The target is a hemerythrin-like domain-containing protein from Rhodospirillales.

Target sequence: MKNLQFFVPRSGKINVDKIDHDHDTIVAALDDVRKNIDNPEYRTVKKAREVGNLLLAHFKDEERLMSDYNYPYLHQHMVHHDQSLGTVYRILGECELRDQIGIEELRDLFRILIDDIFSADMAFSNYVLDRKRS

Starting binder: MSEEDTRRVLELLRELGEAAIEGSDDVEEIAEEILSIEDIDPDVAYFVRKFLEGVKAQRARGVSPPEFERYVRQFAQFIPDYVRQQFGS

Predicted structure:
């Protein structure tokens, strides 16, 4: 079994400081859970719930920034965020009932963050960049 | 992924990015070649699929050529950077 790291490469930076900070925080917390997946003294499921809380806070940060910039696709983003959070809470709820979380659940959480970057954050970054150039 | 597969994936990813920027129809064929690698890393496969979805969505929206190129260049750089950091020496 290979211990593959969770990370966002530098080229994945959106160049909106709050958003980039949130991404780094989430992926570091997620990778800390991965590093400790087989440690019986580590509160793995509880720590995974904390990653879910970071995702929620990050989605709220994005929505607040998008609202501040009058981003025209804010509503579409909020719908996508709600769907993603539904998936996060379903995964975490099932893990909590079993008191168990594995690498596949962590990968699912990682992919939710990555999907947010590619489907939403890059487009918002372009919108912000164009306004700064004026 | 093996060292050989890593090298092959990186070559194909470079071709994928170039094809997407040029608007070439080869982009889907190159992506399918990456996805056909038997031991392809499942996250790399996921990123390639998301790349295709993203390019298709930008074209359907009719974004300006400069906006399309910015999206493609960033996304096309993300995947090989991930591969180099995860599987590179």
């Amino acid at each position: 079994m290979k211990n593959l790291q969770f990370f966002v490469p530098r080229s994945g930076k959106i160049n909106v400081d709050k958003i980039d900070h949130d991404h780094d925080t989430i992926v570091a917390a997620l990778d800390d859970v991965r590093k400790n997946i087989d440690n019986p003294e580590y509160r793995t499921v509880k720590k995974a719930r904390e990653v879910g809380n970071l995702l929620l806070a990050h989605f709220k940060d994005e929505e607040r920034l998008m609202s501040d910039y009058n981003y025209p696709y804010l509503h579409q983003h909020m719908v996508h965020h709600d769907q993603s959070l539904g998936t996060v809470y379903r995964i975490l709820g099932e893990c909590e009932l079993r008191d168990q979380i594995g690498i596949e659940e962590l990968r699912d959480l990682f992919r939710i963050l990555i999907d947010d970057i590619f489907s939403a954050d890059m487009a918002f970054s372009n919108y912000v960049l164009d306004r700064k150039r004026s | 992924m093996s060292e050989e597969d890593t090298r092959r994936v990186l070559e194909l990813l470079r071709e994928l990015g170039e094809a997407a920027i040029e608007g070439s129809d080869d982009v889907e064929e190159i992506a399918e070649e990456i996805l056909s690698i038997e031991d392809i890393d499942p996250d790399v496969a996921y990123f390639v699929r998301k790349f295709l979805e993203g390019v298709k969505a930008q074209r359907a929206r009719g974004v300006s050529p400069p906006e399309f190129e910015r999206y493609v260049r960033q996304f096309a750089q993300f995947i090989p950077d991930y591969v180099r950091q995860q599987f590179g020496s």

All structures and binding outcomes described here were predicted by computation, and none was measured.

## Design 1: Y46K+D81Y

In the starting binder, our first baseline, Y46 on helix 3 lay against target R111 and hydrogen-bonded to its backbone. D81 on helix 4 touched target P9 and hydrogen-bonded to target S11. There was reason to expect much weaker binding from Y46K+D81Y. The variant could not be placed reliably on the target. Disturbing both helices at once may have been too costly, but the two effects could not be separated.

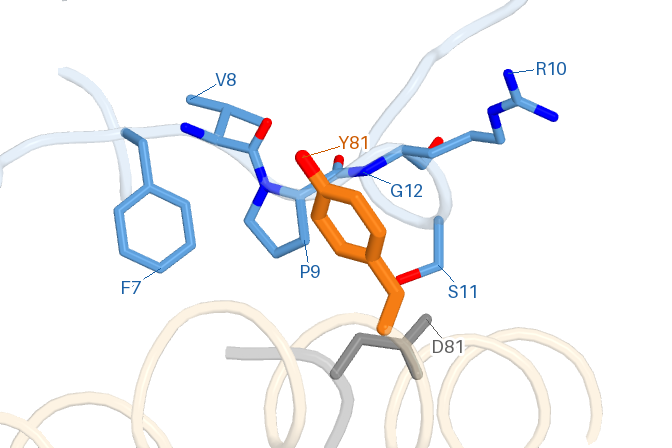
D81Y, overlaid on the earlier design's pose, near target F7, P9 and S11, with the old side chain gray, the new one orange and target residues blue. In every panel, a dashed line is a polar contact in that particular model; the text counts only contacts that most of the models share.

## Design 2: M1E+D43S+Y82R

Binder M1 grazed target K2, D43 on helix 3 formed salt bridges with target R107 and R111, and Y82 on helix 4 leaned on target F7. M1E+D43S+Y82R was expected to weaken binding greatly. Again no dependable complex emerged. Losing the charge pairing, the aromatic packing or both could account for that.

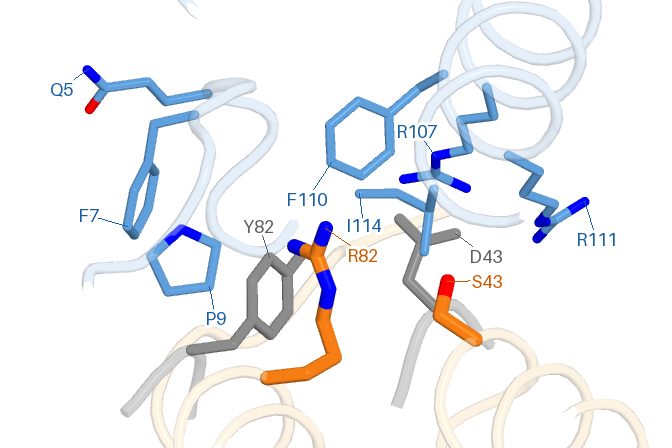
Y82R and D43S with target F7, P9, R107, F110 and R111.

## Design 3: P42D+F47M+P66R

On helix 3, the backbone of P42 hydrogen-bonded to target R111, and F47 sat against target F110, I114 and F118. P66 on helix 4 had no consistent partner. P42D+F47M+P66R was a predicted improvement and became the baseline.

M47 covered the same hydrophobic patch, D42 only brushed target R111, and R66 made no lasting contact. Binder Y46 gave up its hydrogen bond but reached target I114, while D43 reached target F110. A flexible methionine may have let the helix settle differently, though no substitution was tested alone.

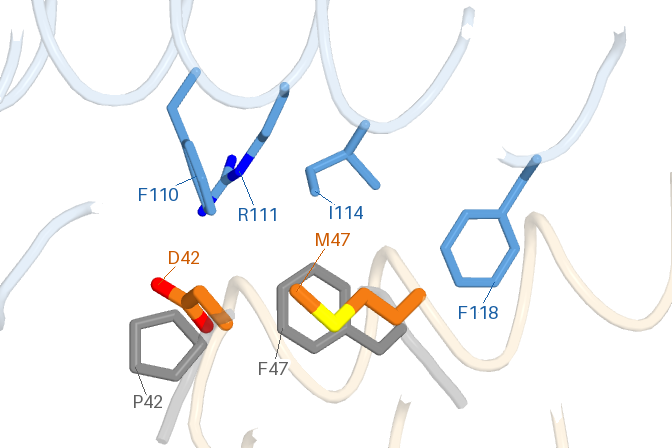
F47M and P42D with target F110, R111, I114 and F118.

## Design 4: Y46W+D81R

Binder Y46 now rested on target R111 and I114, and D81 still met target P9 and S11. Modelled binding under Y46W+D81R was impaired, so the baseline stood. W46 extended to target D115, but neighboring M47 lost target I114. R81 still touched target P9 and S11, without the hydrogen bond. Arginine cannot replace a carboxylate as an acceptor, which plausibly contributed.

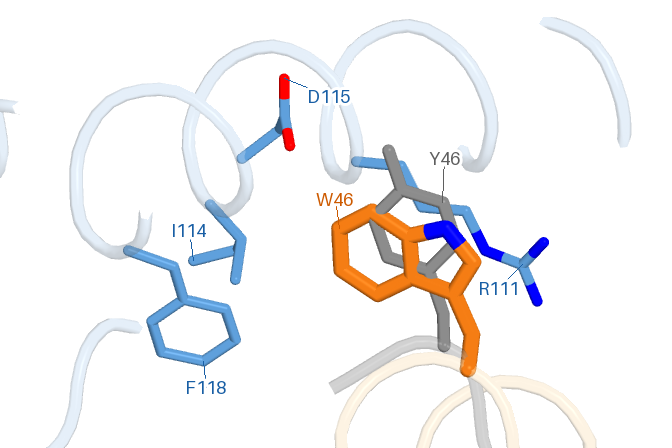
Y46W with target R111, I114, D115 and F118.

## Design 5: R70N+Y82W

R70 on helix 4 ran along target N126 and L129 and paired with target D130, while Y82 contacted target F7. The predicted affinity of R70N+Y82W was lower than the baseline's, and the pair was dropped. N70 scarcely reached the target. W82 spanned target F7 and P9, but binder F87 came away from target L4. The larger ring may have displaced the end of the helix, although its effect was not isolated.

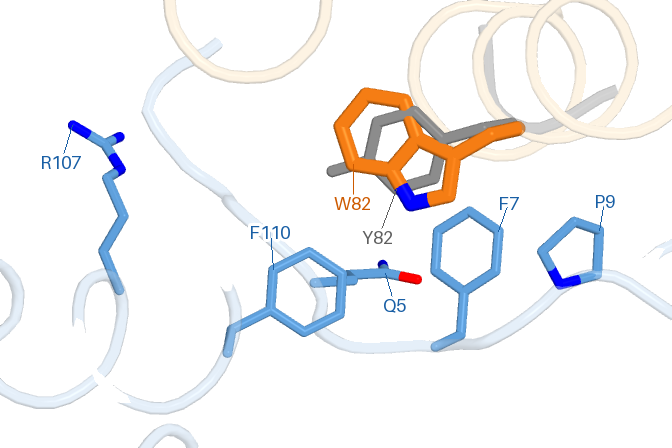
Y82W with target Q5, F7, P9, R107 and F110.

## Design 6: D42Q+R61Y+Y82S

On helix 3, D42 skimmed target R111 and R61 lay on target Y73; on helix 4, Y82 met target F7. The prediction gave reason to expect far weaker binding with D42Q+R61Y+Y82S. There was no trustworthy bound arrangement to inspect. Still, every design that replaced Y82 had fared poorly, and a small polar serine seemed an unlikely stand-in for its ring.

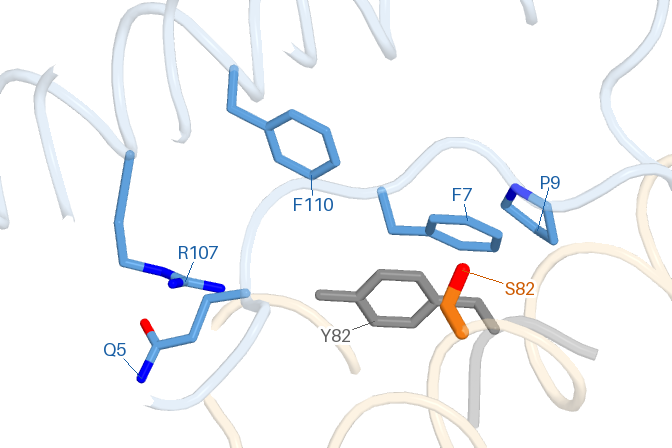
Y82S with target Q5, F7, P9, R107 and F110.

## Design 7: R70I+F75A+Y82L

All three sites lay on helix 4, where R70 paired with target D130, F75 pressed on target F118 and M122, and Y82 touched target F7. R70I+F75A+Y82L was expected to weaken binding and was not kept. I70 retained only target N126, A75 retained only target F118, and L82 left target F7 for P9 and I114. Leaving F7 fitted the earlier trouble at binder position 82, but the other changes clouded the attribution.

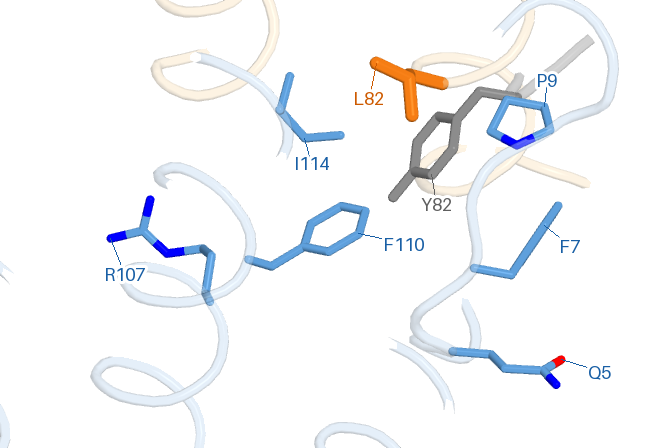
Y82L with target F7, P9, F110 and I114.

## Design 8: D42E+Y71L

Binder D42 was just within reach of target R111. Y71 on helix 4 contacted target M122 and hydrogen-bonded to the backbone of target F118. D42E+Y71L brought essentially no computed change, and the baseline stayed. The longer E42 formed a salt bridge with target R111, while L71 kept the packing but lacked a hydroxyl for the hydrogen bond. A gain may have offset a loss, or neither mattered much.

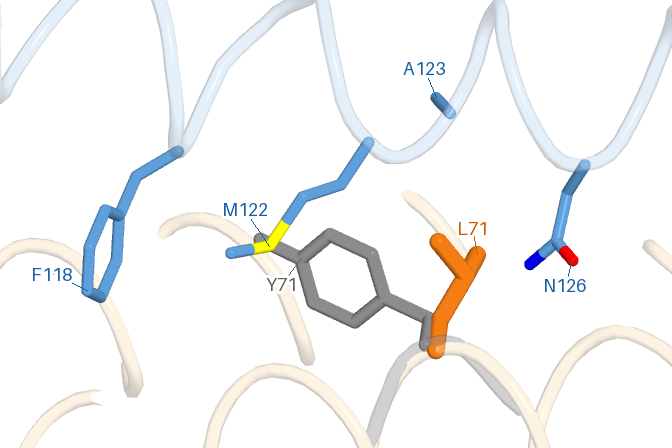
Y71L with target F118, M122, A123 and N126.

## Design 9: Y46W+Q85V

Binder Y46 lay over target R111 and I114, and Q85, late in helix 4, touched target F7. Predicted binding under Y46W+Q85V was preserved, without displacing the baseline. V85 kept target F7. As in design 4, W46 added target D115 and M47 lost target I114. Tryptophan thus looked tolerable, making D81R the likelier cause of that earlier setback.

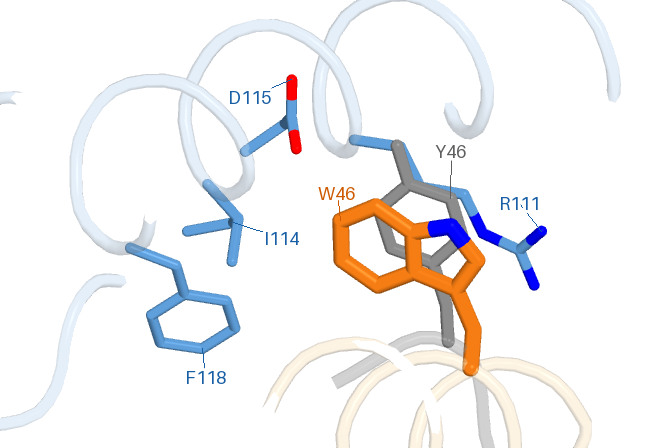
Y46W with target R111, I114, D115 and F118.

## Design 10: E67Y+R70K+F78W

On helix 4, E67 sat near the like charge of target D130, the salt-bridge partner of R70. F78 nestled among target V8, P9, G12, I114, F118 and M122. The modelled affinity of E67Y+R70K+F78W fell far below the baseline's.

Y67 hydrogen-bonded to the backbone of target A123, and W78 kept the whole pocket while adding target I117. K70 approached the positive target R133, as binder R66 took over the bridge to D130. These contacts did not readily explain so large a drop, though crowding by the indole or charge repulsion may have played a part.

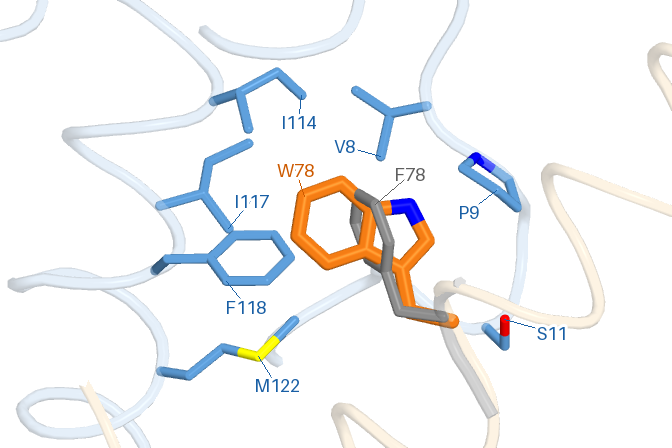
F78W with target V8, P9, I114, I117, F118 and M122.

## Design 11: D43Y+R70K+F78M

Binder D43 paired with target R107 and R111, R70 paired with target D130, and F78 filled its hydrophobic pocket. There was reason to expect weaker binding from D43Y+R70K+F78M, and it was set aside. Y43 spread over target F6, R107, F110 and R111 but could form no salt bridges. M78 no longer reached target V8 or I114, and K70 kept its bridge while again nearing target R133. Lost charge pairing and a less completely filled pocket were both plausible costs.

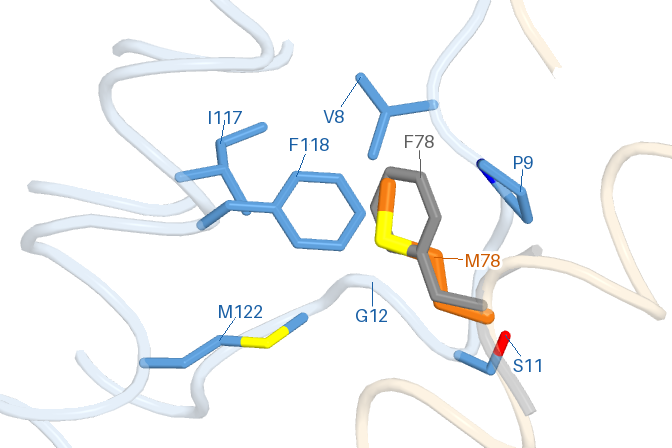
F78M with target V8, P9, G12, F118 and M122.

## Design 12: Y46F+R70G

Binder Y46 contacted target R111 and I114, while R70 lay across target N126 and L129 and bridged to D130. Y46F+R70G was expected to improve binding, and both substitutions were carried forward.

F46 kept the old partners and added target D115, suggesting that the hydroxyl was dispensable. G70 hardly touched the target, but its neighbors engaged: binder S64 hydrogen-bonded to target D130, R66 met target R133, and E67 met target N126. Removing the long side chain may have allowed a closer approach, despite glycine's usual cost in a helix. Neither substitution could be credited alone.

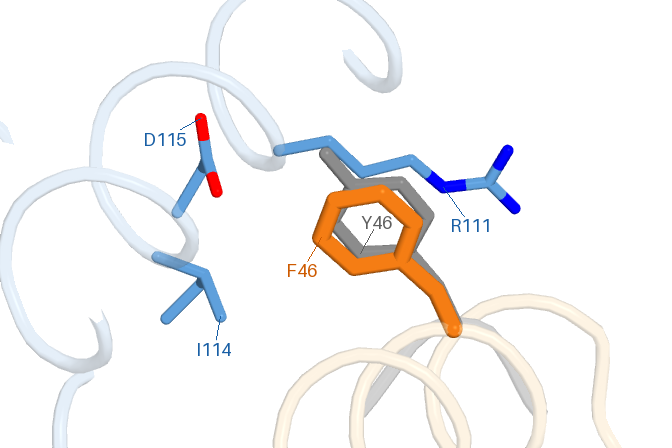
Y46F with target R111, I114 and D115.

## Design 13: D41P+M47L+D81K

D41, in the loop before helix 3, grazed target L4. M47 covered target F110, I114 and F118, and D81 hydrogen-bonded to target S11. D41P+M47L+D81K was a large predicted regression from the new baseline. P41 had no stable contact, L47 held only target F118, and K81 left target P9 and S11, merely brushing F7. Branched leucine may have fitted the patch poorly, and replacing D81 had once more accompanied a loss.

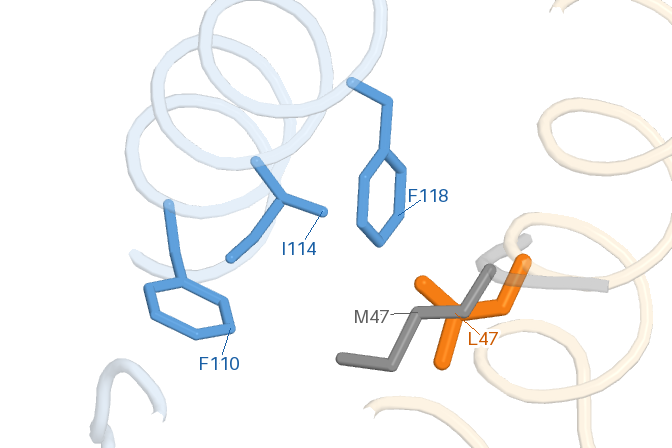
M47L with target F110, I114 and F118.

## Design 14: D43E+Y71D

Binder D43 bridged target R107 and R111. Y71 lay on target M122 and A123, with hydrogen bonds to target F118 and N126. Computed binding under D43E+Y71D was severely impaired. E43 kept target R111 but lost R107, hinting that length mattered as well as charge. D71 retained target A123 and N126 but lost F118 and M122. Since leucine had seemed acceptable at binder position 71, placing a charge beside this nonpolar surface was a likely penalty.

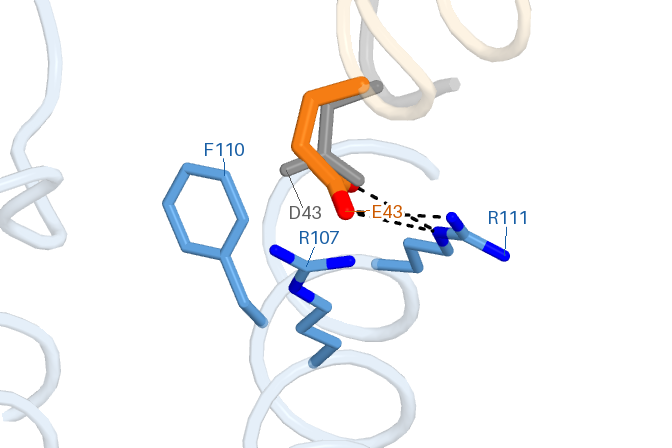
D43E with target R107, F110 and R111.

## Design 15: E15R+F75A+Q85R

E15 on helix 1 had no regular contact with the target. Binder F75 lay against target F118 and M122, and Q85 against target F7. The predicted affinity of E15R+F75A+Q85R was higher, making it the new baseline.

A75 and R85 kept their predecessors' partners, and R15 stayed out of the interface. Binder F51 and I79 now reached target F118, and Q74 hydrogen-bonded to the backbone of target S11, though F78 lost target M122. Alanine may have made room for tighter packing around F118, but its share was not isolated. Its presence here suggested that design 7 had suffered from its other substitutions, or from a different background.

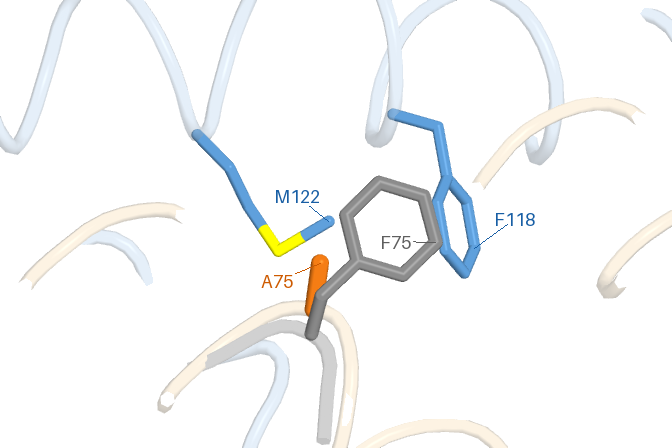
F75A with target F118 and M122.

## Design 16: K50L+S64G+R66K

K50 on helix 3 touched target F118 and formed a salt bridge with target D115. Binder loop residue S64 hydrogen-bonded to target D130, with which R66 also paired. There was reason to expect neither stronger nor weaker binding from K50L+S64G+R66K, so the baseline remained. L50 lay against target I114, D115 and F118, while G64 and K66 largely disengaged. Either these polar contacts contributed little, or the leucine's packing made up for them.

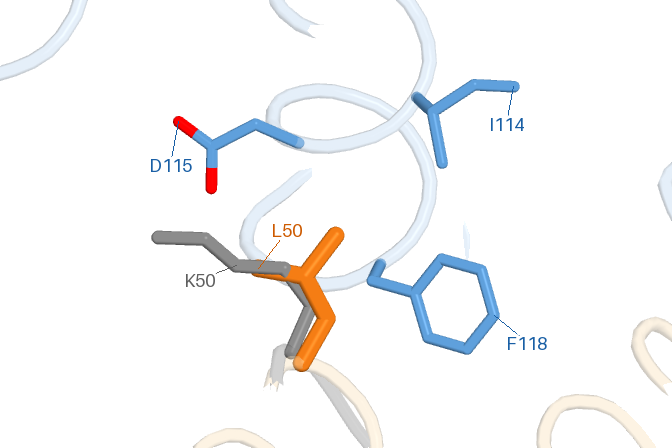
K50L with target I114, D115 and F118.

## The best design and what the target favors

Design 15 was the best overall, with a confidently modelled interface and far better predicted binding than the start. It carried E15R+P42D+Y46F+F47M+P66R+R70G+F75A+Q85R.

Final sequence: MSEEDTRRVLELLRRLGEAAIEGSDDVEEIAEEILSIEDIDDDVAFMVRKFLEGVKAQRARGVSPREFEGYVRQAAQFIPDYVRRQFGS

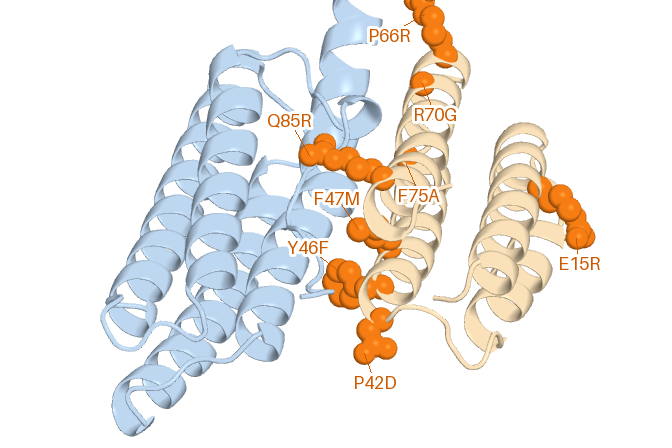
The whole final complex, with the target pale blue, the binder pale orange and side chains that differ from the start shown as orange spheres.

Because substitutions always came in groups, the preferences at single positions remain inferences. The predictions favored a nonpolar face on binder helices 3 and 4, laid over target F110, I114, F118 and M122. That meant an aromatic ring at 46, methionine at 47, tyrosine or leucine at 71, and phenylalanine at 78. Around this core, they favored D43 against target R107 and R111, D81 hydrogen-bonded to target S11, and Y82 against target F7. Small residues, glycine at 70 and alanine at 75, appeared to let their neighbors close in, while binder positions 42, 50, 64, 66 and 85 tolerated some variety.

The predictions argued against replacing binder D43, F78, D81 or Y82, even with a similar residue, and against leucine at 47, aspartate at 71, or lysine at 70 near target R133.